# Fitting a minibinder to a VOC domain-containing protein

How can a small helical protein grip a surface where charges, exposed backbone and nonpolar side chains lie close together? This site on a VOC domain-containing protein poses that problem: covering nonpolar atoms is favorable, but polar groups that lose their water need new partners.

Target sequence: MILGVDHVQITIPKGAEEEGKSFYCDILGLKEVEKPDSLKGRGGFWLEAGSLQVHVGTEEGFDRLSTKAHVAYQVEDISFWRDRLSENKIEIFDSVPIPGFERFEFRDPFGNRVEMIQEIK

Starting binder, 66 residues: SREERVRRLAEQLRPLLAQAEADGDLDVAYVLRRALAFAEEGDPEGFFFSYRVYRNIVKARAEEQQ

Folding the sequences together gives this model.
Amino acid sequence: MILGVDHVQITIPKGAEEEGKSFYCDILGLKEVEKPDSLKGRGGFWLEAGSLQVHVGTEEGFDRLSTKAHVAYQVEDISFWRDRLSENKIEIFDSVPIPGFERFEFRDPFGNRVEMIQEIK
Amino acid sequence: SREERVRRLAEQLRPLLAQAEADGDLDVAYVLRRALAFAEEGDPEGFFFSYRVYRNIVKARAEEQQ
């Protein structure tokens, strides 16, 4: 029986870790968690997002603009996030509506497609 | 001034972007386009963030060859 999702993996260019942490930790507010010693030295960093982890690896030559693949983060106050991203000059794209939800997408500094979503209650 | 520094650096980055696009260097091309877009909007903070990403990509590549 599959119990759930333990983590998701995304990638950034090799060498971009410092700026990746600045974006995901300082702007998006995710918490960095320590990688196991056996995986240190491979580049990248790990984040906590609620009960899941987001593993940020590095790779070269990935075409981030040609894929639909992305992470969707559940948020408590989507209006707050619209404002915060706008304050940081991040362009927001509205997605096709899902009934019962508000959501939008944007690109991280490396071109990864990112979604934020909130259930209307 | 920071605006003058951004303008001068942006002029240096334009041929680097053209080369990255010709080489199919997707990582460098994306971050240079982003830096140049911030320069055009007059946003030094956004420009320097993307410029640092570019610099760190290049630095990491140089270090892997040593």

All structures and binding outcomes here are computed, not measured. Each step makes replacements in the working design, meaning the best binder so far.

## Step 1

Binder Arg34 rests on target Pro109, while binder Glu64 forms a salt bridge with target Lys14 near the like-charged Glu60. Imagine changing arginine 34 to asparagine and glutamate 64 to aspartate. How would affinity compare?

Predicted affinity is comparable, so neither is kept. Asn34 hydrogen-bonds to the Pro109 backbone, and Asp64 retains both charged neighbors, suggesting an even trade.

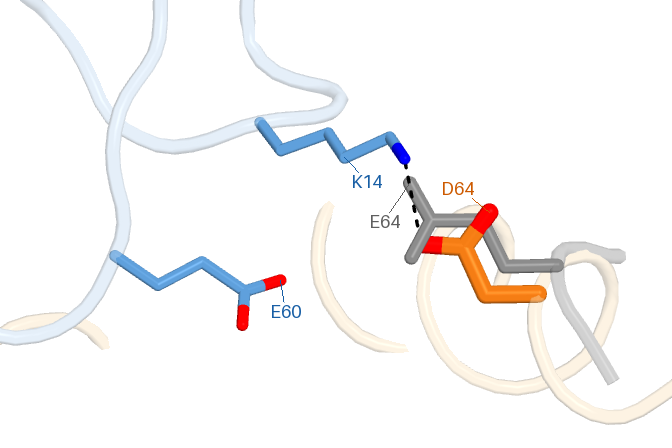
Glutamate 64 (gray) to aspartate (orange), with target Lys14 and Glu60 (blue). Throughout, dashed lines are the polar contacts of just the one model drawn; a bond that most other predictions lack is treated as absent in the text.

## Step 2

Binder Arg34 meets target Pro109, and binder Ala60 grazes target Lys14 and Gly15. True or false: arginine 34 to serine with alanine 60 to glycine weakens binding?

True, predicted binding is far weaker. Neither new residue holds a contact, although binder Phe49 gains target Ser22. Glycine may also loosen helix 3.

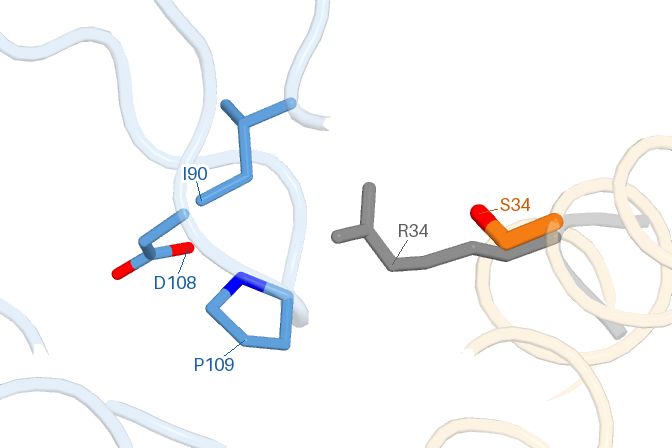
Arginine 34 to serine, with target Ile90, Asp108 and Pro109.

## Step 3

Binder Tyr30 lies against target Leu65, Pro109, Phe110 and Gly111; binder Ile57 and Glu64 meet target Pro13 and Lys14, respectively. Which way does binding move with tyrosine 30 to phenylalanine, isoleucine 57 to aspartate and glutamate 64 to tyrosine?

Steeply downward, the prediction says. The binder cannot be placed reliably, so contacts offer no explanation. Putting a charge against nonpolar Pro13 is one plausible cost.

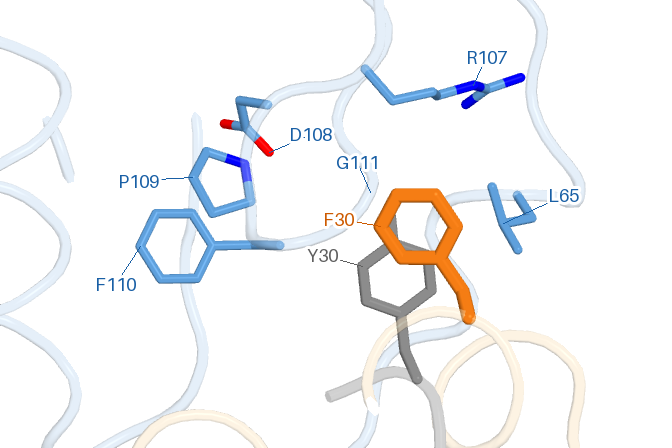
Tyrosine 30 to phenylalanine, with target Leu65, Pro109, Phe110 and Gly111.

## Step 4

Binder Arg61 brushes target Glu60, and binder Glu64 pairs with target Lys14. True or false: arginine 61 to aspartate with glutamate 64 to proline would outperform the working design?

False, it is predicted to underperform. The salt bridge disappears, Asp61 probably repels Glu60, and binder Asp27 loses its hydrogen bond to target Gly61.

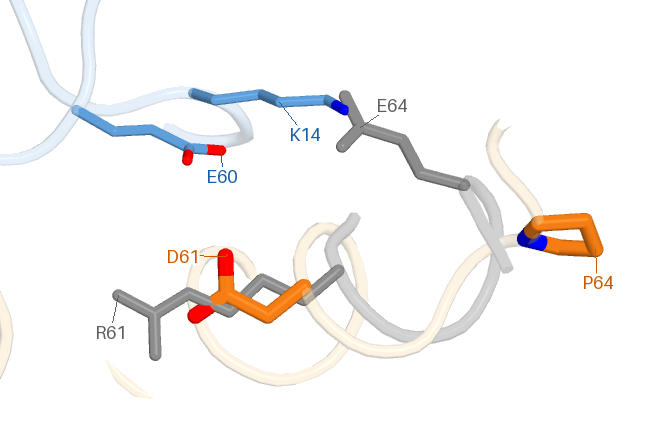
Glutamate 64 to proline and arginine 61 to aspartate, with target Lys14 and Glu60.

## Step 5

On helix 2, binder Asp27 touches the target's Pro13, hydrogen-bonds to its Gly61 backbone and pairs with its Arg64. Binder Phe38 skims target Lys89. How does binding shift, if at all, with aspartate 27 to leucine and phenylalanine 38 to glutamate?

Computed binding falls sharply, and no trustworthy arrangement emerges. Leucine cannot supply aspartate's polar bonds, although Glu38 may share the blame.

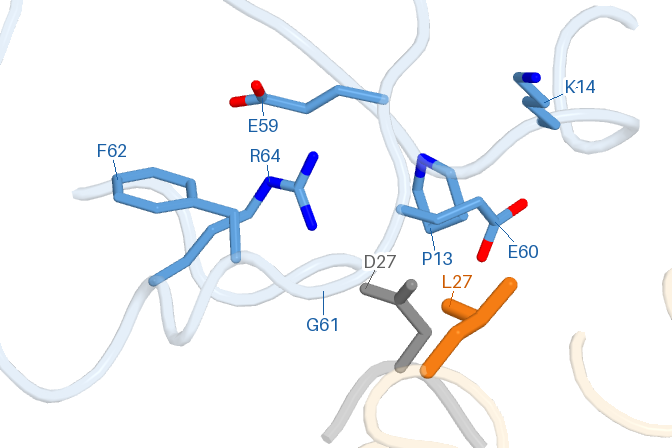
Aspartate 27 to leucine, with target Pro13, Gly61 and Arg64.

## Step 6

On helix 3, binder Val53 sits against target Glu19 and Phe110, and binder Asn56 hydrogen-bonds to that glutamate. Imagine valine 53 to methionine with asparagine 56 to proline. How would affinity compare?

Predicted affinity is much lower. Met53 adds target Pro109, but Pro56 loses the hydrogen bond and surrounding contacts rearrange. Proline probably distorts the helix.

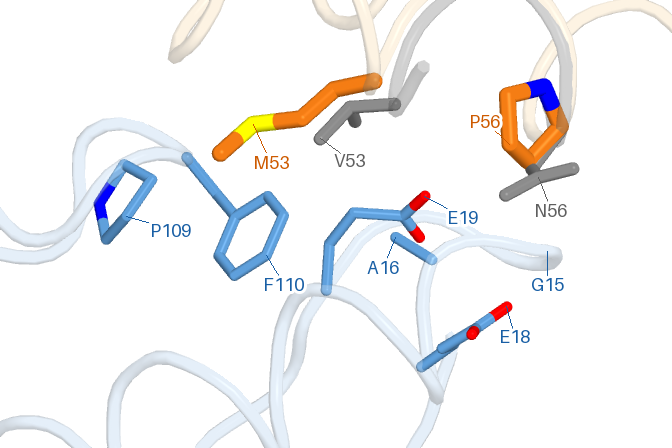
Valine 53 to methionine and asparagine 56 to proline, with target Glu19, Pro109 and Phe110.

## Step 7

Binder Leu26 leans on target Asp63, and binder Arg34 on target Pro109. True or false: leucine 26 to valine with arginine 34 to asparagine weakens binding?

False, modelled binding barely shifts, and the starting design stays. Val26 adds target Gly61 and Asn34 again bonds to the Pro109 backbone, without evident net benefit.

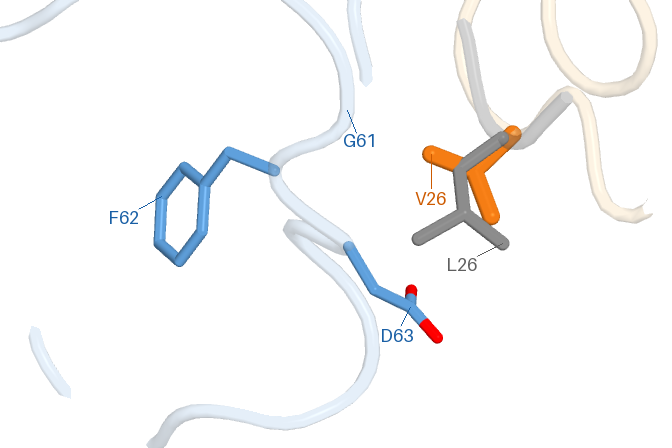
Leucine 26 to valine, with target Gly61, Phe62 and Asp63.

## Step 8

Binder Leu26 touches target Asp63, and binder Val53 touches target Glu19 and Phe110. Which way does binding move with leucine 26 to valine and valine 53 to threonine?

Upward in the prediction, and both join the working design. Val26 adds target Gly61, while Thr53 keeps the same partners. Since Val26 was part of a tie in step 7, threonine's hydroxyl may help by suiting the charged Glu19, but it is never tested alone.

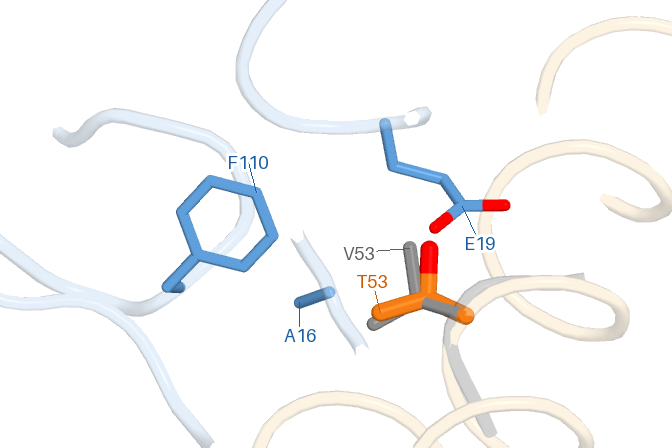
Valine 53 to threonine, with target Ala16, Glu19 and Phe110.

## Step 9

Binder Val26 covers target Gly61 and Asp63; binder Phe49 covers target Glu19 and Pro109. True or false: valine 26 to tyrosine with phenylalanine 49 to tyrosine would outperform the working design?

False, it is expected to bind less well. Tyr49 gains a hydrogen bond to the Glu19 backbone, but Tyr26 trades Gly61 for target Phe62, and binder Asp27 loses its Gly61 bond. The ring at 26 may crowd this loop.

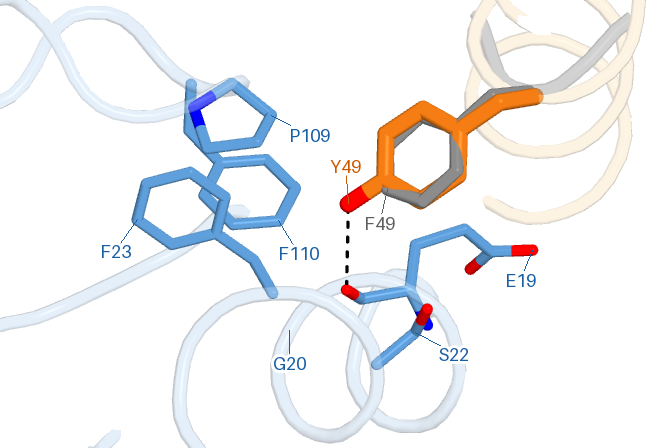
Phenylalanine 49 to tyrosine, with target Glu19, Ser22 and Pro109.

## Step 10

Binder Asp27 engages target Pro13, Gly61 and Arg64, while binder Arg33 just reaches target Leu65. How does binding shift, if at all, with aspartate 27 to asparagine and arginine 33 to lysine?

Predicted binding hardly moves, so neither is kept. Lys33 makes no lasting contact. Asn27 stays on Pro13 and hydrogen-bonds to the target's Glu60, Arg64 and Glu59 backbone, which may compensate for the lost salt bridge.

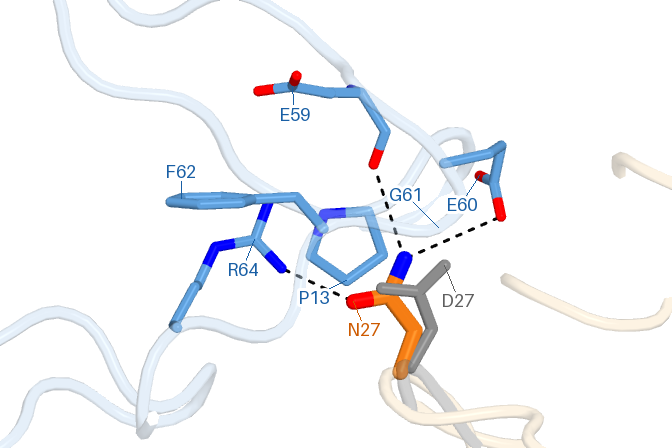
Aspartate 27 to asparagine, with target Pro13, Glu59, Glu60 and Arg64.

## Step 11

Binder Tyr30 and Arg34 occupy the patch around target Pro109, and binder Asn56 bonds to target Glu19. Imagine tyrosine 30 to asparagine, arginine 34 to isoleucine and asparagine 56 to histidine. How would affinity compare?

Computed affinity is far lower. There is no dependable complex to inspect, but losing the broad aromatic surface at 30 is a plausible contributor.

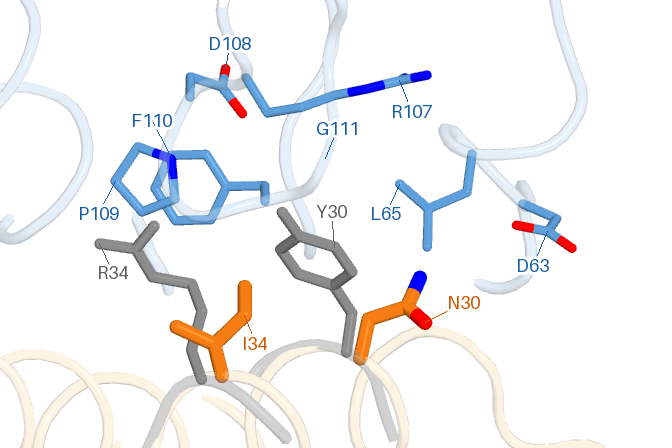
Tyrosine 30 to asparagine and arginine 34 to isoleucine, with target Leu65, Pro109 and Phe110.

## Step 12

Binder Val31 grazes target Pro109, and binder Arg52 grazes target Glu19. True or false: valine 31 to alanine with arginine 52 to tyrosine weakens binding?

False, predicted binding is about the same, and the working design stands. Ala31 loses touch and Tyr52 remains marginal, suggesting that both positions are peripheral.

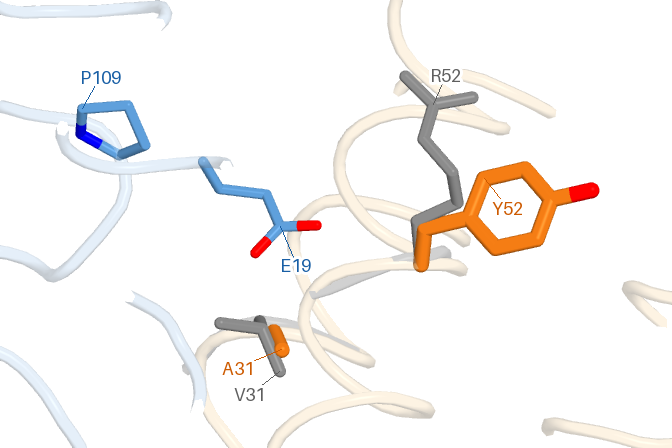
Arginine 52 to tyrosine and valine 31 to alanine, with target Glu19 and Pro109.

## Step 13

Binder Val26 meets target Gly61 and Asp63, while binder Thr53 and Asn56 share target Glu19. Which way does binding move with valine 26 to glycine, threonine 53 to valine and asparagine 56 to arginine?

Far downward in the model, even though Arg56 forms salt bridges with target Glu18 and Glu19. Gly26 loses its contacts and binder Asp27 its Gly61 bond. These losses, perhaps with that of the threonine hydroxyl, seem to outweigh the new charge pairs.

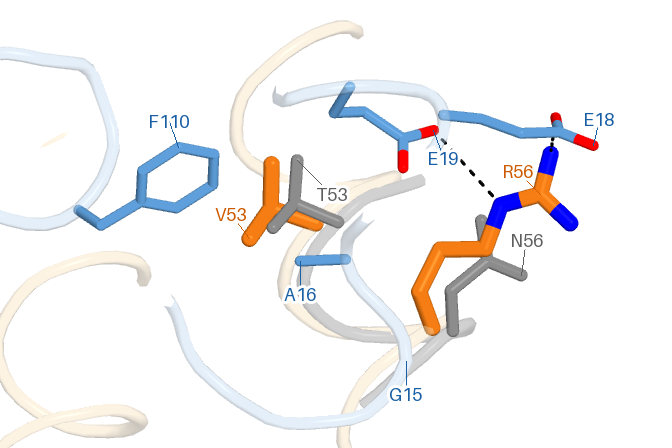
Asparagine 56 to arginine and threonine 53 to valine, with target Glu18, Glu19 and Phe110.

## Step 14

Binder Gly46 has no regular partner; binder Asn56 and Glu64 engage target Glu19 and Lys14, respectively. True or false: glycine 46 to glutamine, asparagine 56 to serine and glutamate 64 to aspartate together would outperform the working design?

True, predicted binding improves, and all three are kept. Gln46 hydrogen-bonds to the backbone of target Asn88, while Ser56 and Asp64 preserve the existing pairings. The extra bond or a steadier helix 3 could explain the gain.

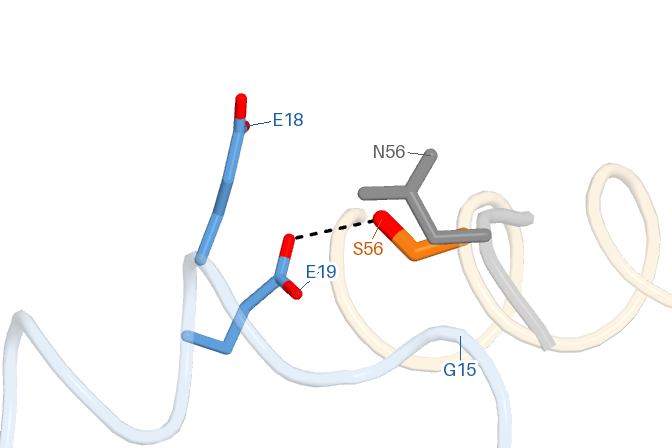
Asparagine 56 to serine, with target Gly15, Glu18 and Glu19.

## Step 15

Binder Asp27 and Ile57 both touch target Pro13, and the aspartate also holds target Gly61 and Arg64. How does binding shift, if at all, with aspartate 27 to phenylalanine and isoleucine 57 to tryptophan?

Predicted binding drops greatly, leaving the binder's placement uncertain. Two large rings may not fit here, and phenylalanine cannot replace the polar bonds.

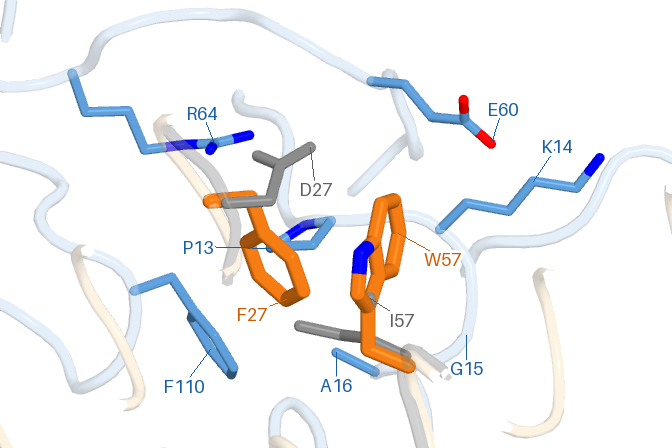
Aspartate 27 to phenylalanine and isoleucine 57 to tryptophan, overlaid on the earlier design's pose, with target Pro13, Glu60 and Arg64.

## Step 16

Binder Ala37 has no stable contact, and Asp43, in a binder loop, brushes target Lys89. Imagine alanine 37 to asparagine with aspartate 43 to valine. How would affinity compare?

Predicted affinity is higher, and both are carried forward. Val43 settles against Lys89, probably using the lysine's hydrocarbon stem. Asn37 finds no partner, although an indirect contribution remains possible.

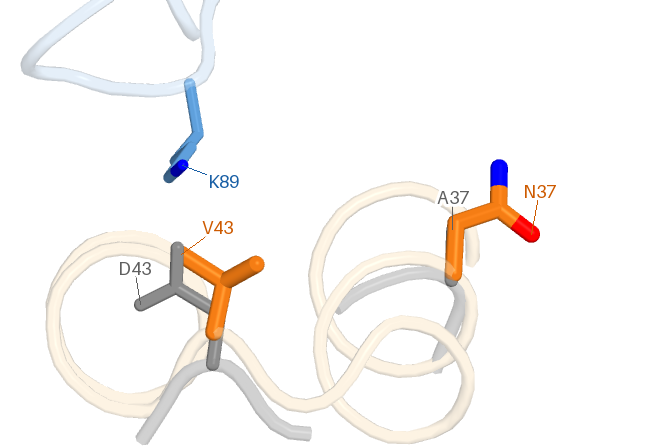
Aspartate 43 to valine and alanine 37 to asparagine, with target Lys89.

## Step 17

Binder Val26 meets target Gly61 and Asp63; binder Arg34 and Gln46 engage target Pro109 and Asn88, respectively. True or false: valine 26 to tyrosine, arginine 34 to asparagine and glutamine 46 to glycine together weaken binding?

True, modelled binding weakens, so none is kept. Tyr26 shifts onto target Phe62, Asn34 bonds to the Pro109 backbone, the Asn88 bond vanishes, and other contacts reshuffle. Because Asn34 appears in two earlier ties, Tyr26 and Gly46 are the likelier causes.

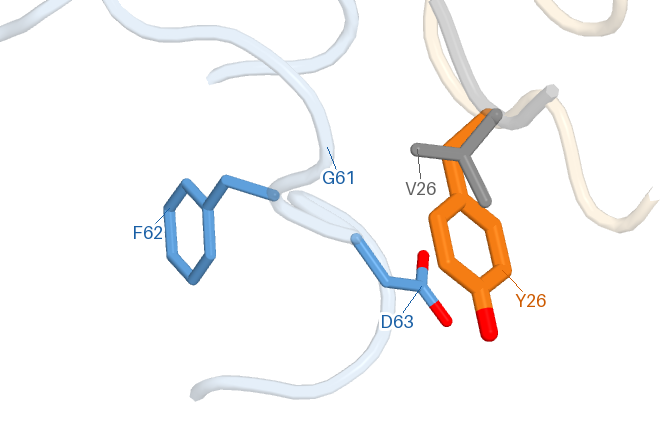
Valine 26 to tyrosine, with target Gly61, Phe62 and Asp63.

## What this target wants

The best design comes from step 16 and is predicted to bind far better than the start. It carries the replacements from steps 8, 14 and 16: Val26, Asn37, Val43, Gln46, Thr53, Ser56 and Asp64.

Final sequence: SREERVRRLAEQLRPLLAQAEADGDVDVAYVLRRALNFAEEGVPEQFFFSYRTYRSIVKARAEDQQ

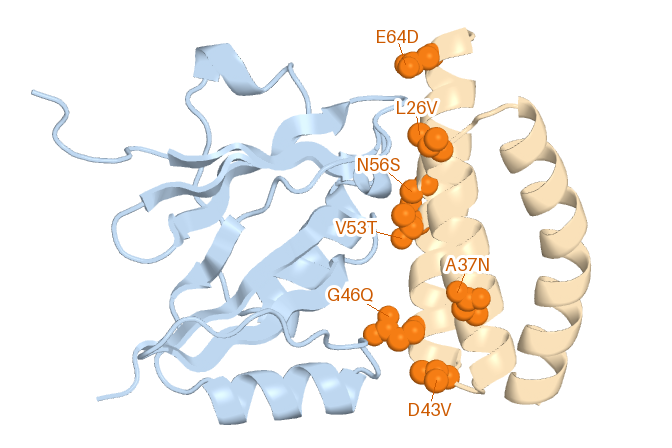
The final complex, with the target pale blue, the binder pale orange and side chains that differ from the start as orange spheres.

Because replacements come in groups, preferences at single positions are inferences. On binder helix 2, the predictions favor a compact nonpolar residue at 26 against target Gly61 and Asp63, aspartate or asparagine at 27 facing target Arg64, and retaining Tyr30 on the patch around target Pro109. Position 34 accepts arginine or asparagine. Nearby, nonpolar binder residues Phe38 and Val43 lie against target Lys89.

On binder helix 3, they favor Gln46 reaching the target's Asn88 backbone, with aromatic Phe49 and the small hydroxyl residues Thr53 and Ser56 around target Glu19. Nonpolar binder Ile57 covers target Pro13, and an acidic residue at 64 pairs with target Lys14.

The predictions disfavor variants with tyrosine or glycine at 26, nonpolar residues at 27, aspartate or tryptophan at 57, or new prolines and glycines in helix 3. They favor modest additions that leave the existing packing and hydrogen bonds intact.